# Nanobody variants against a plant molybdopterin synthase sulfur carrier subunit

The starting design is a 124-residue nanobody that sits on a largely helical patch of its target, the molybdopterin synthase sulfur carrier subunit from flowering plants (Mesangiospermae).

Target: MKAMKEQEDGFGSADRYGEDKVEQLVQIKTLFFARARDLTGTNDVLLEIPLGSTTKDCLDKIVGKFPRLEEILGCVVLALNEDYTTESTVVKDGDELAIIPPISGG

Starting design: QVQLQESGGGLVQPGGSLRLSCAASGFTFSDYYMSWVRQAPGEGREWVSGITRKKRVINYADSVKGRFTIARDNVKNTLYLLMDSLKSDDTAVYYCAKLPPGGRTGDLGNFDSWGQGTQVTVSS

Modelled complex:
Amino acid sequence: MKAMKEQEDGFGSADRYGEDKVEQLVQIKTLFFARARDLTGTNDVLLEIPLGSTTKDCLDKIVGKFPRLEEILGCVVLALNEDYTTESTVVKDGDELAIIPPISGG
Amino acid sequence: QVQLQESGGGLVQPGGSLRLSCAASGFTFSDYYMSWVRQAPGEGREWVSGITRKKRVINYADSVKGRFTIARDNVKNTLYLLMDSLKSDDTAVYYCAKLPPGGRTGDLGNFDSWGQGTQVTVSS
């Protein structure tokens, strides 16, 4: 992901998608709770992703960065702007995606 | 001890194909994110592709998308790179690399184990 030339990855450049169309990225804030926070070592991360991407696309990009998150994906709940959502919801610039593992499932 | 052994490199004409293998031993292969990384003559290392332990996420460098396919066999403890439509720019030593638990991708320094590499040479 980052091993390539610096300007090709979303850390300040993400720029090869759709070069024959306007390169449009949206910025999403991803929030990590409970075990997700433990597995990533952070409370949140900013994500740049193509316009029209879904919550699944966001989640896949995040798991690509923090591979250990794959351990809990079968049990997390997603919320977009504090409303529960699924992996098929299109995200918009400025959205906040929360990754919420169960606290106790007994 | 961790061992990663790449094989399958060789000399091939432009447009040709190769399949690389990386045999893993000394650790529980199915627990780890794995990557292919290459180094062309006189250049730094370039990340090529990576795959999560359960294969949910598979990523490629832009330079190889659509031509290369990463795969893993968690029963045989083997990582693969299927390379199609090879170009002269793909000439490099190809390495298999392991990311430790809790590591982040995006920095090659985070990979803690590397194979010895296998040479791929694409020339007419």

Residues are numbered sequentially along each chain, not by an antibody scheme. Every structure and every effect on binding described here comes from computation rather than measurement.

In the binder's CDR2, Thr52, Arg53, Lys54 and Arg56 hydrogen-bond to target Glu70, mostly through backbone atoms. Arg56 also forms salt bridges with target Asp60 and Glu87, next to a packing contact from Val57. Tyr33 of CDR1 and Leu99 of CDR3 rest against target Pro67, while Arg104 and Thr105 of CDR3 bond to the target's backbone. Each mutant is built on and compared with the reference, the best design so far.

1. V57N, in CDR2, lowers predicted affinity, and the starting design remains the reference. Val57 lies against target Asp60 and Val63, and a polar amide may suit that partly nonpolar spot less well. The mutant cannot be placed reliably, so its contacts are unknown.

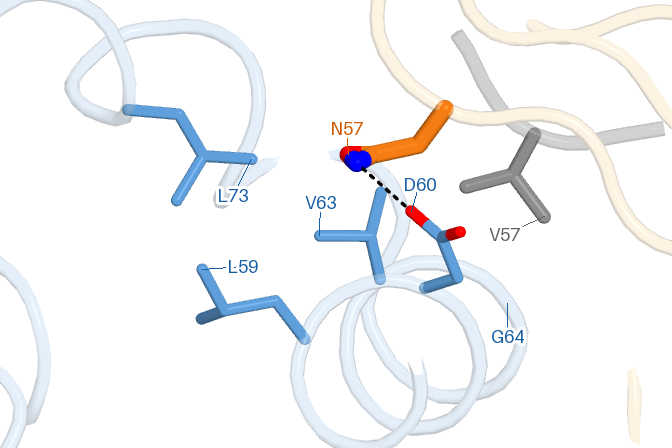
V57N near target Asp60, Val63 and Gly64, with the old side chain in gray, the new in orange and target residues in blue. Dashes in these pictures mark polar contacts in a single prediction; the text goes by what most predictions agree on, which may be fewer bonds.

2. With R104T and G106D in CDR3, predicted affinity rises, and this mutant becomes the reference. Thr104 gives up the arginine's hydrogen bond to the backbone of target Thr40 but stays against Phe66. Where Gly106 has no lasting contact, Asp106 forms a salt bridge with target Lys65. That charge pair is a plausible source of the gain, though neither replacement is tested alone.

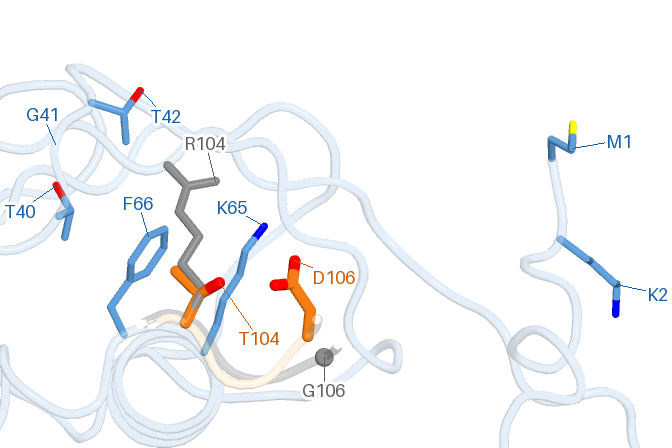
R104T and G106D with target Thr40, Lys65 and Phe66.

3. K54S and R56Y change CDR2 together, and predicted affinity falls sharply. In the reference, Lys54 and Arg56 lie along target Glu70, and Arg56 pairs with Asp60 and Glu87. Removing positive charge beside these acidic residues is probably costly, but no dependable pose emerges to show what is lost.

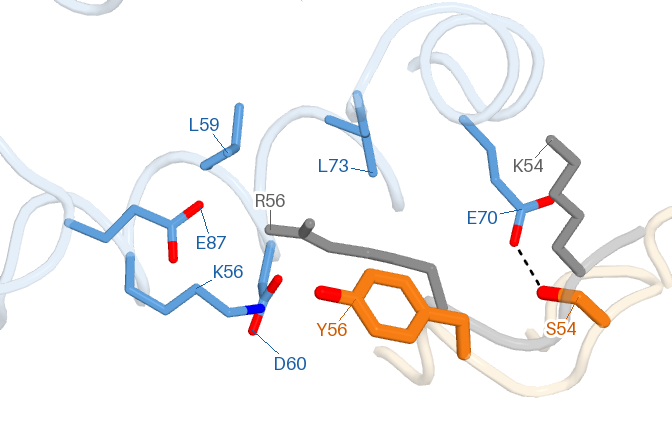
K54S and R56Y with target Asp60, Glu70 and Glu87.

4. P100G, in CDR3, raises predicted affinity and is carried forward. Neither proline nor glycine holds a steady contact with the target, although binder Val57 now also touches target Gly64. A more flexible backbone may let the loop settle better, but contacts at position 100 do not explain the result.

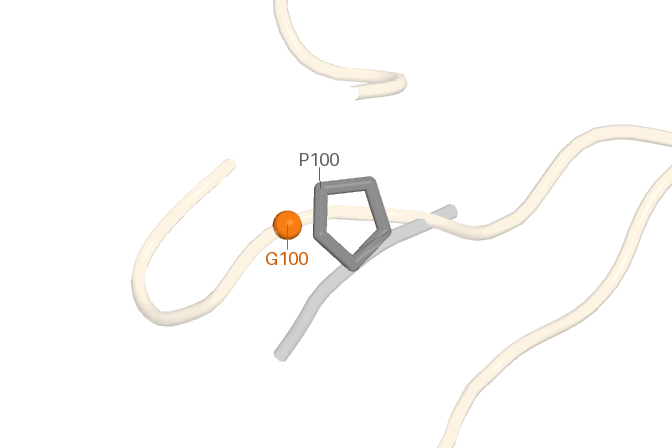
P100G, with no target residue close enough to be drawn.

5. R56F brings a large fall in predicted affinity. Phe56 keeps the backbone hydrogen bond and packing with target Glu70, but loses Leu73 and the salt bridges to Asp60 and Glu87. The binder shifts, bringing its Thr52 against Glu70 and its Val57 away from Gly64. The salt bridges seem to outweigh any repulsion between the arginine and nearby target Lys56.

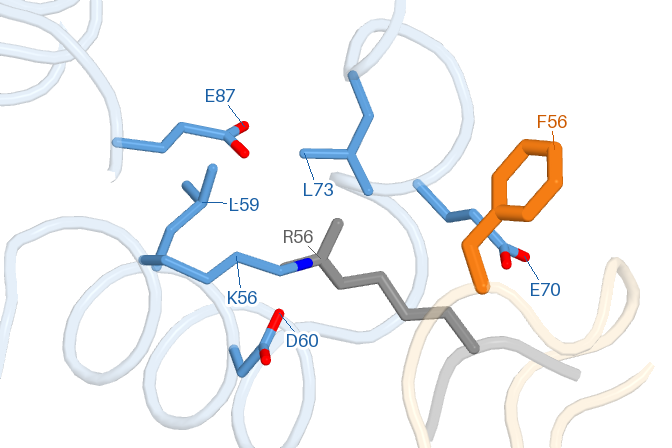
R56F with target Lys56, Asp60, Glu70 and Glu87.

6. R53A in CDR2 comes with T105S in CDR3. Predicted affinity rises, and both enter the reference. Ala53 preserves the backbone hydrogen bond to target Glu70, which needs no long side chain. Ser105, like threonine, bonds to the backbone of target Gly64 and Lys65 and nestles against Lys65 and Pro67. Binder Asp106 gains packing with Lys65, perhaps reflecting a closer fit, but the contacts do not reveal which replacement helps.

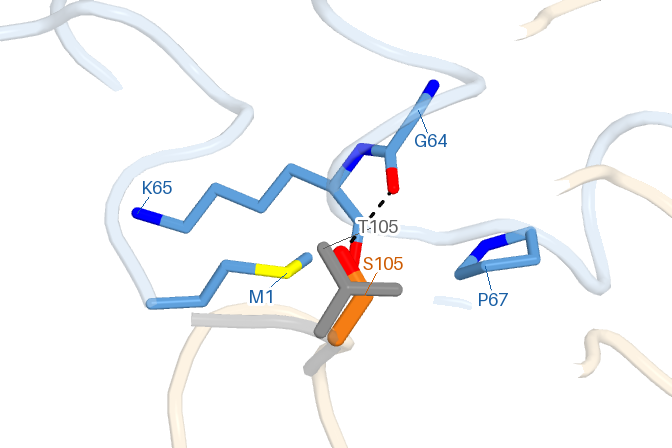
T105S with target Gly64, Lys65 and Pro67.

7. After S105Y, predicted affinity falls steeply. Tyr105 merely leans on target Gly64, without the serine's hydrogen bonds. The binder moves, its Asp106 loses the salt bridge to Lys65, and its Val57 leaves Gly64. The ring is probably too bulky for a position so near the target's backbone.

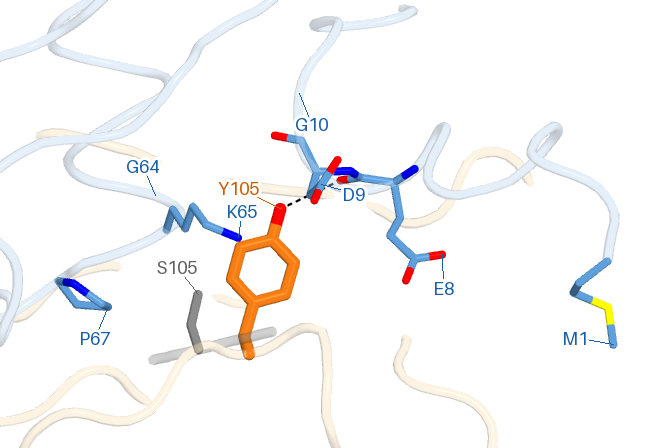
S105Y with target Glu8, Gly64, Lys65 and Pro67.

8. The CDR3 pair L99I and T104N lowers predicted affinity greatly. Asn104 touches target Lys65 and Phe66 as threonine does, whereas Ile99 loses the leucine's hold on Pro67. This points to position 99, where branching nearer the backbone may spoil the reach, although the effects are not separated.

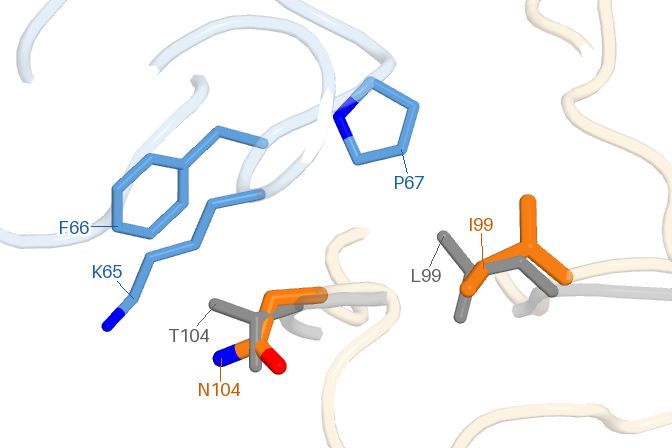
L99I and T104N with target Lys65, Phe66 and Pro67.

9. S105G sends predicted affinity far below the reference. Gly105 retains the backbone-to-backbone bond with target Lys65, but the bond to Gly64 and the packing against Lys65 and Pro67 disappear. Binder Val57 and Asp106 also lose some packing. Small size alone is apparently not enough, and the hydroxyl shared by serine and threonine probably matters.

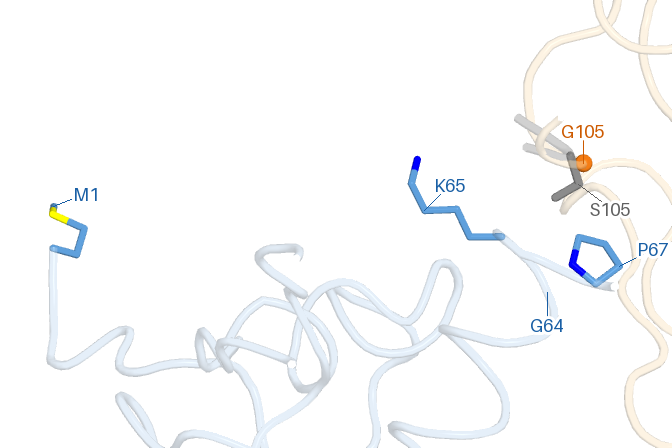
S105G with target Gly64, Lys65 and Pro67.

10. When Y33R in CDR1 joins T104V in CDR3, predicted affinity falls sharply. In the reference, Tyr33 lies against target Met1 and Pro67, and Thr104 against Lys65 and Phe66. A charged side chain may be a poor substitute for a ring on the nonpolar Met1 and Pro67, but the mutant's pose is uncertain and the valine may contribute.

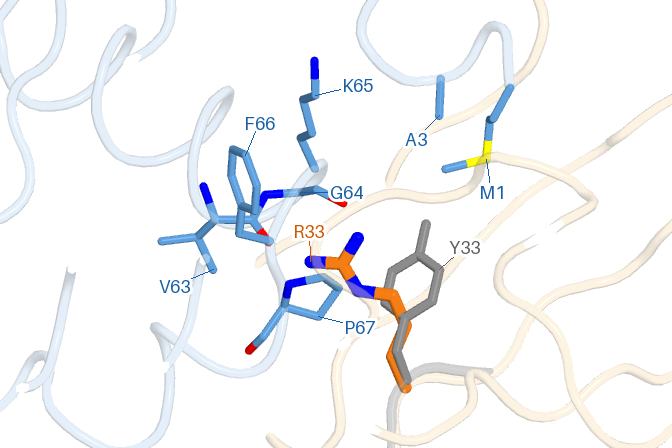
Y33R, laid onto the earlier design's pose, with target Met1, Phe66 and Pro67.

11. R56Y on its own produces a large drop in predicted affinity. Tyr56 keeps the backbone bond to target Glu70 and fits against Val63, Glu70 and Leu73, yet cannot form salt bridges with Asp60 and Glu87. As with phenylalanine, aromatic packing appears unable to make up for the missing charge.

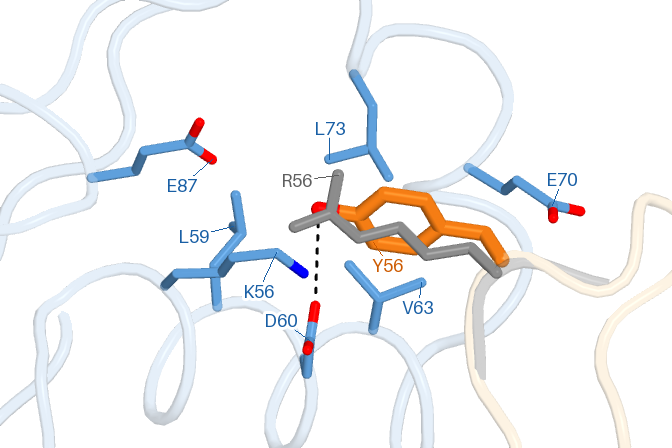
R56Y with target Asp60, Val63, Glu70, Leu73 and Glu87.

12. R56Y is next combined with N59D, also in CDR2, and predicted affinity falls. In a shifted pose, Tyr56 contacts target Glu70 and Leu73, again without salt bridges. Asn59 grazes target Ala3 and Gly64, and Asp59 only Gly64. The fall is milder than with R56Y alone, so Asp59 may compensate somewhat, though its faint contact does not show how.

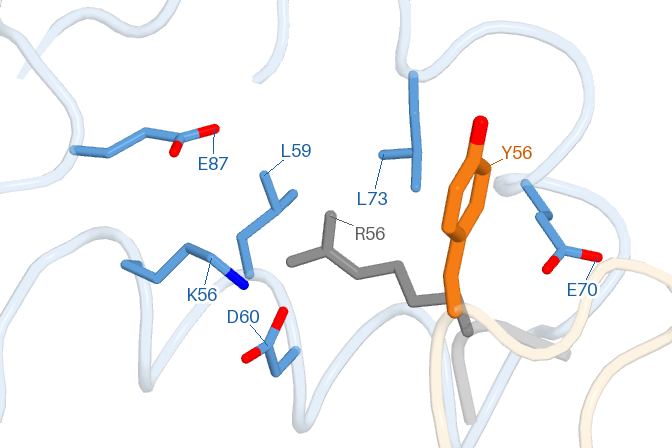
R56Y with target Lys56, Asp60, Glu70 and Glu87.

13. With V57I and N59L, predicted affinity falls a long way. Ile57 keeps target Val63 but trades Asp60 and Gly64 for Leu73, while Leu59 only brushes Asp60 and Gly64. The binder repositions and its Arg56 loses the salt bridges. The larger isoleucine may displace the loop, although a role for Leu59 cannot be excluded.

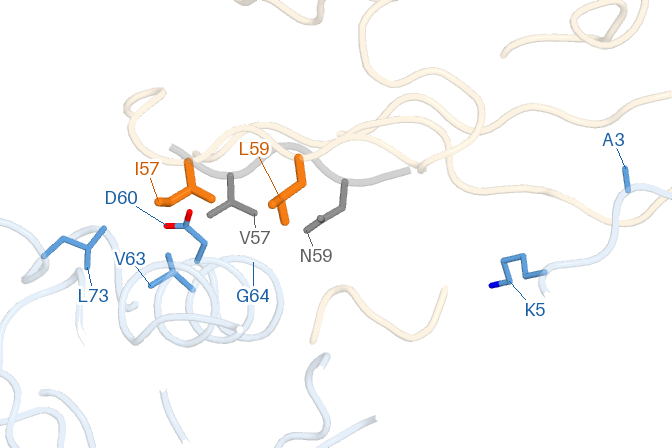
V57I and N59L with target Asp60, Val63, Gly64 and Leu73.

14. Y33F and N59F together cut predicted affinity heavily. Phe33 stays on target Pro67 but loses Met1, and Phe59 settles against Phe11 and Gly64. The pose changes, breaking the backbone bond from binder Ser105 to Lys65 and parting Val57 from Gly64. Either the missing hydroxyl or the added ring could be responsible.

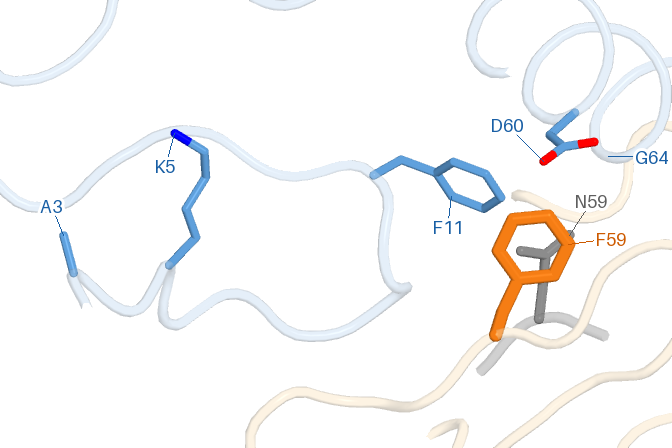
N59F with target Ala3, Phe11 and Gly64.

15. V57T exchanges a methyl group for a hydroxyl, and predicted affinity falls steeply. Thr57 gains a hydrogen bond to the backbone of target Asp60 but loses Val63, which binder Thr52 touches instead as the pose shifts. Since the side chains are similar in shape, valine's nonpolar character seems important, in keeping with V57N.

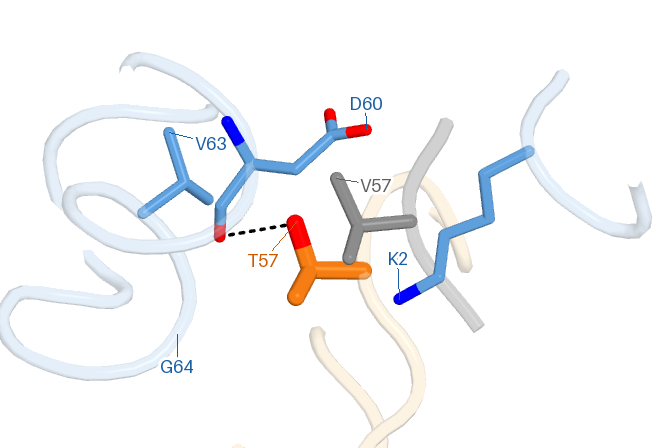
V57T with target Asp60, Val63 and Gly64.

16. For K54N with N59Y, predicted affinity falls far below the reference. The mutant removes a lysine lying against target Glu70 and puts a large ring where Asn59 scarcely meets the target. Either could hurt, and the pose is too uncertain for contacts to decide.

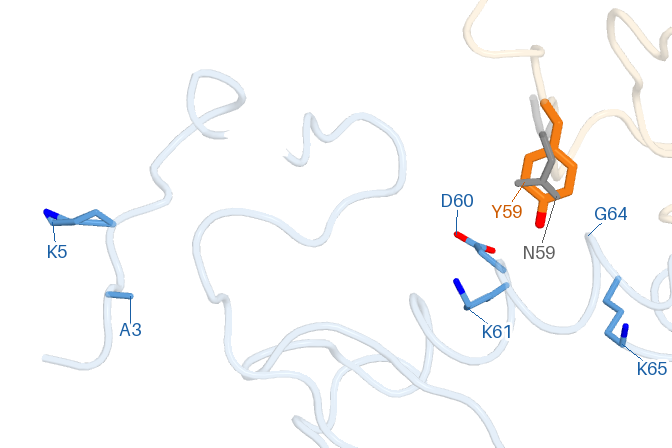
N59Y with target Ala3, Asp60 and Gly64.

The best design is mutant 6, which carries R53A, P100G, R104T, T105S and G106D. Its predicted affinity is far above that of the start, and its interface is modelled with moderate confidence. Besides the loop contacts, framework Trp47 rests against target Met1, Lys2 and Ala3.

Final design: QVQLQESGGGLVQPGGSLRLSCAASGFTFSDYYMSWVRQAPGEGREWVSGITAKKRVINYADSVKGRFTIARDNVKNTLYLLMDSLKSDDTAVYYCAKLGPGGTSDDLGNFDSWGQGTQVTVSS

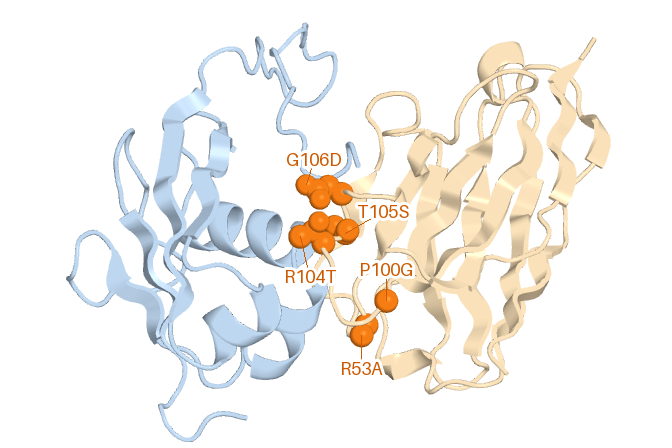
The whole final complex, with the target in pale blue, the binder in pale orange and side chains that differ from the start as orange spheres.

Against this target, the predictions favor a CDR2 that hydrogen-bonds to target Glu70, with arginine at binder position 56 to pair with Asp60 and Glu87, and a compact, nonpolar valine at 57 against Val63. In CDR3 they favor a small hydroxyl side chain at 105 beside the backbone of target Gly64 and Lys65, and glycine over proline at 100. Less firmly, because the evidence comes from paired replacements, they favor aspartate at 106 facing target Lys65, and Tyr33 and Leu99 covering target Pro67. Binder positions 53 and 104 do not appear to need arginine. The predictions argue against aromatic residues at 56, polar residues at 57, a bulky ring or glycine at 105 and, tentatively, larger side chains at 57 and 59.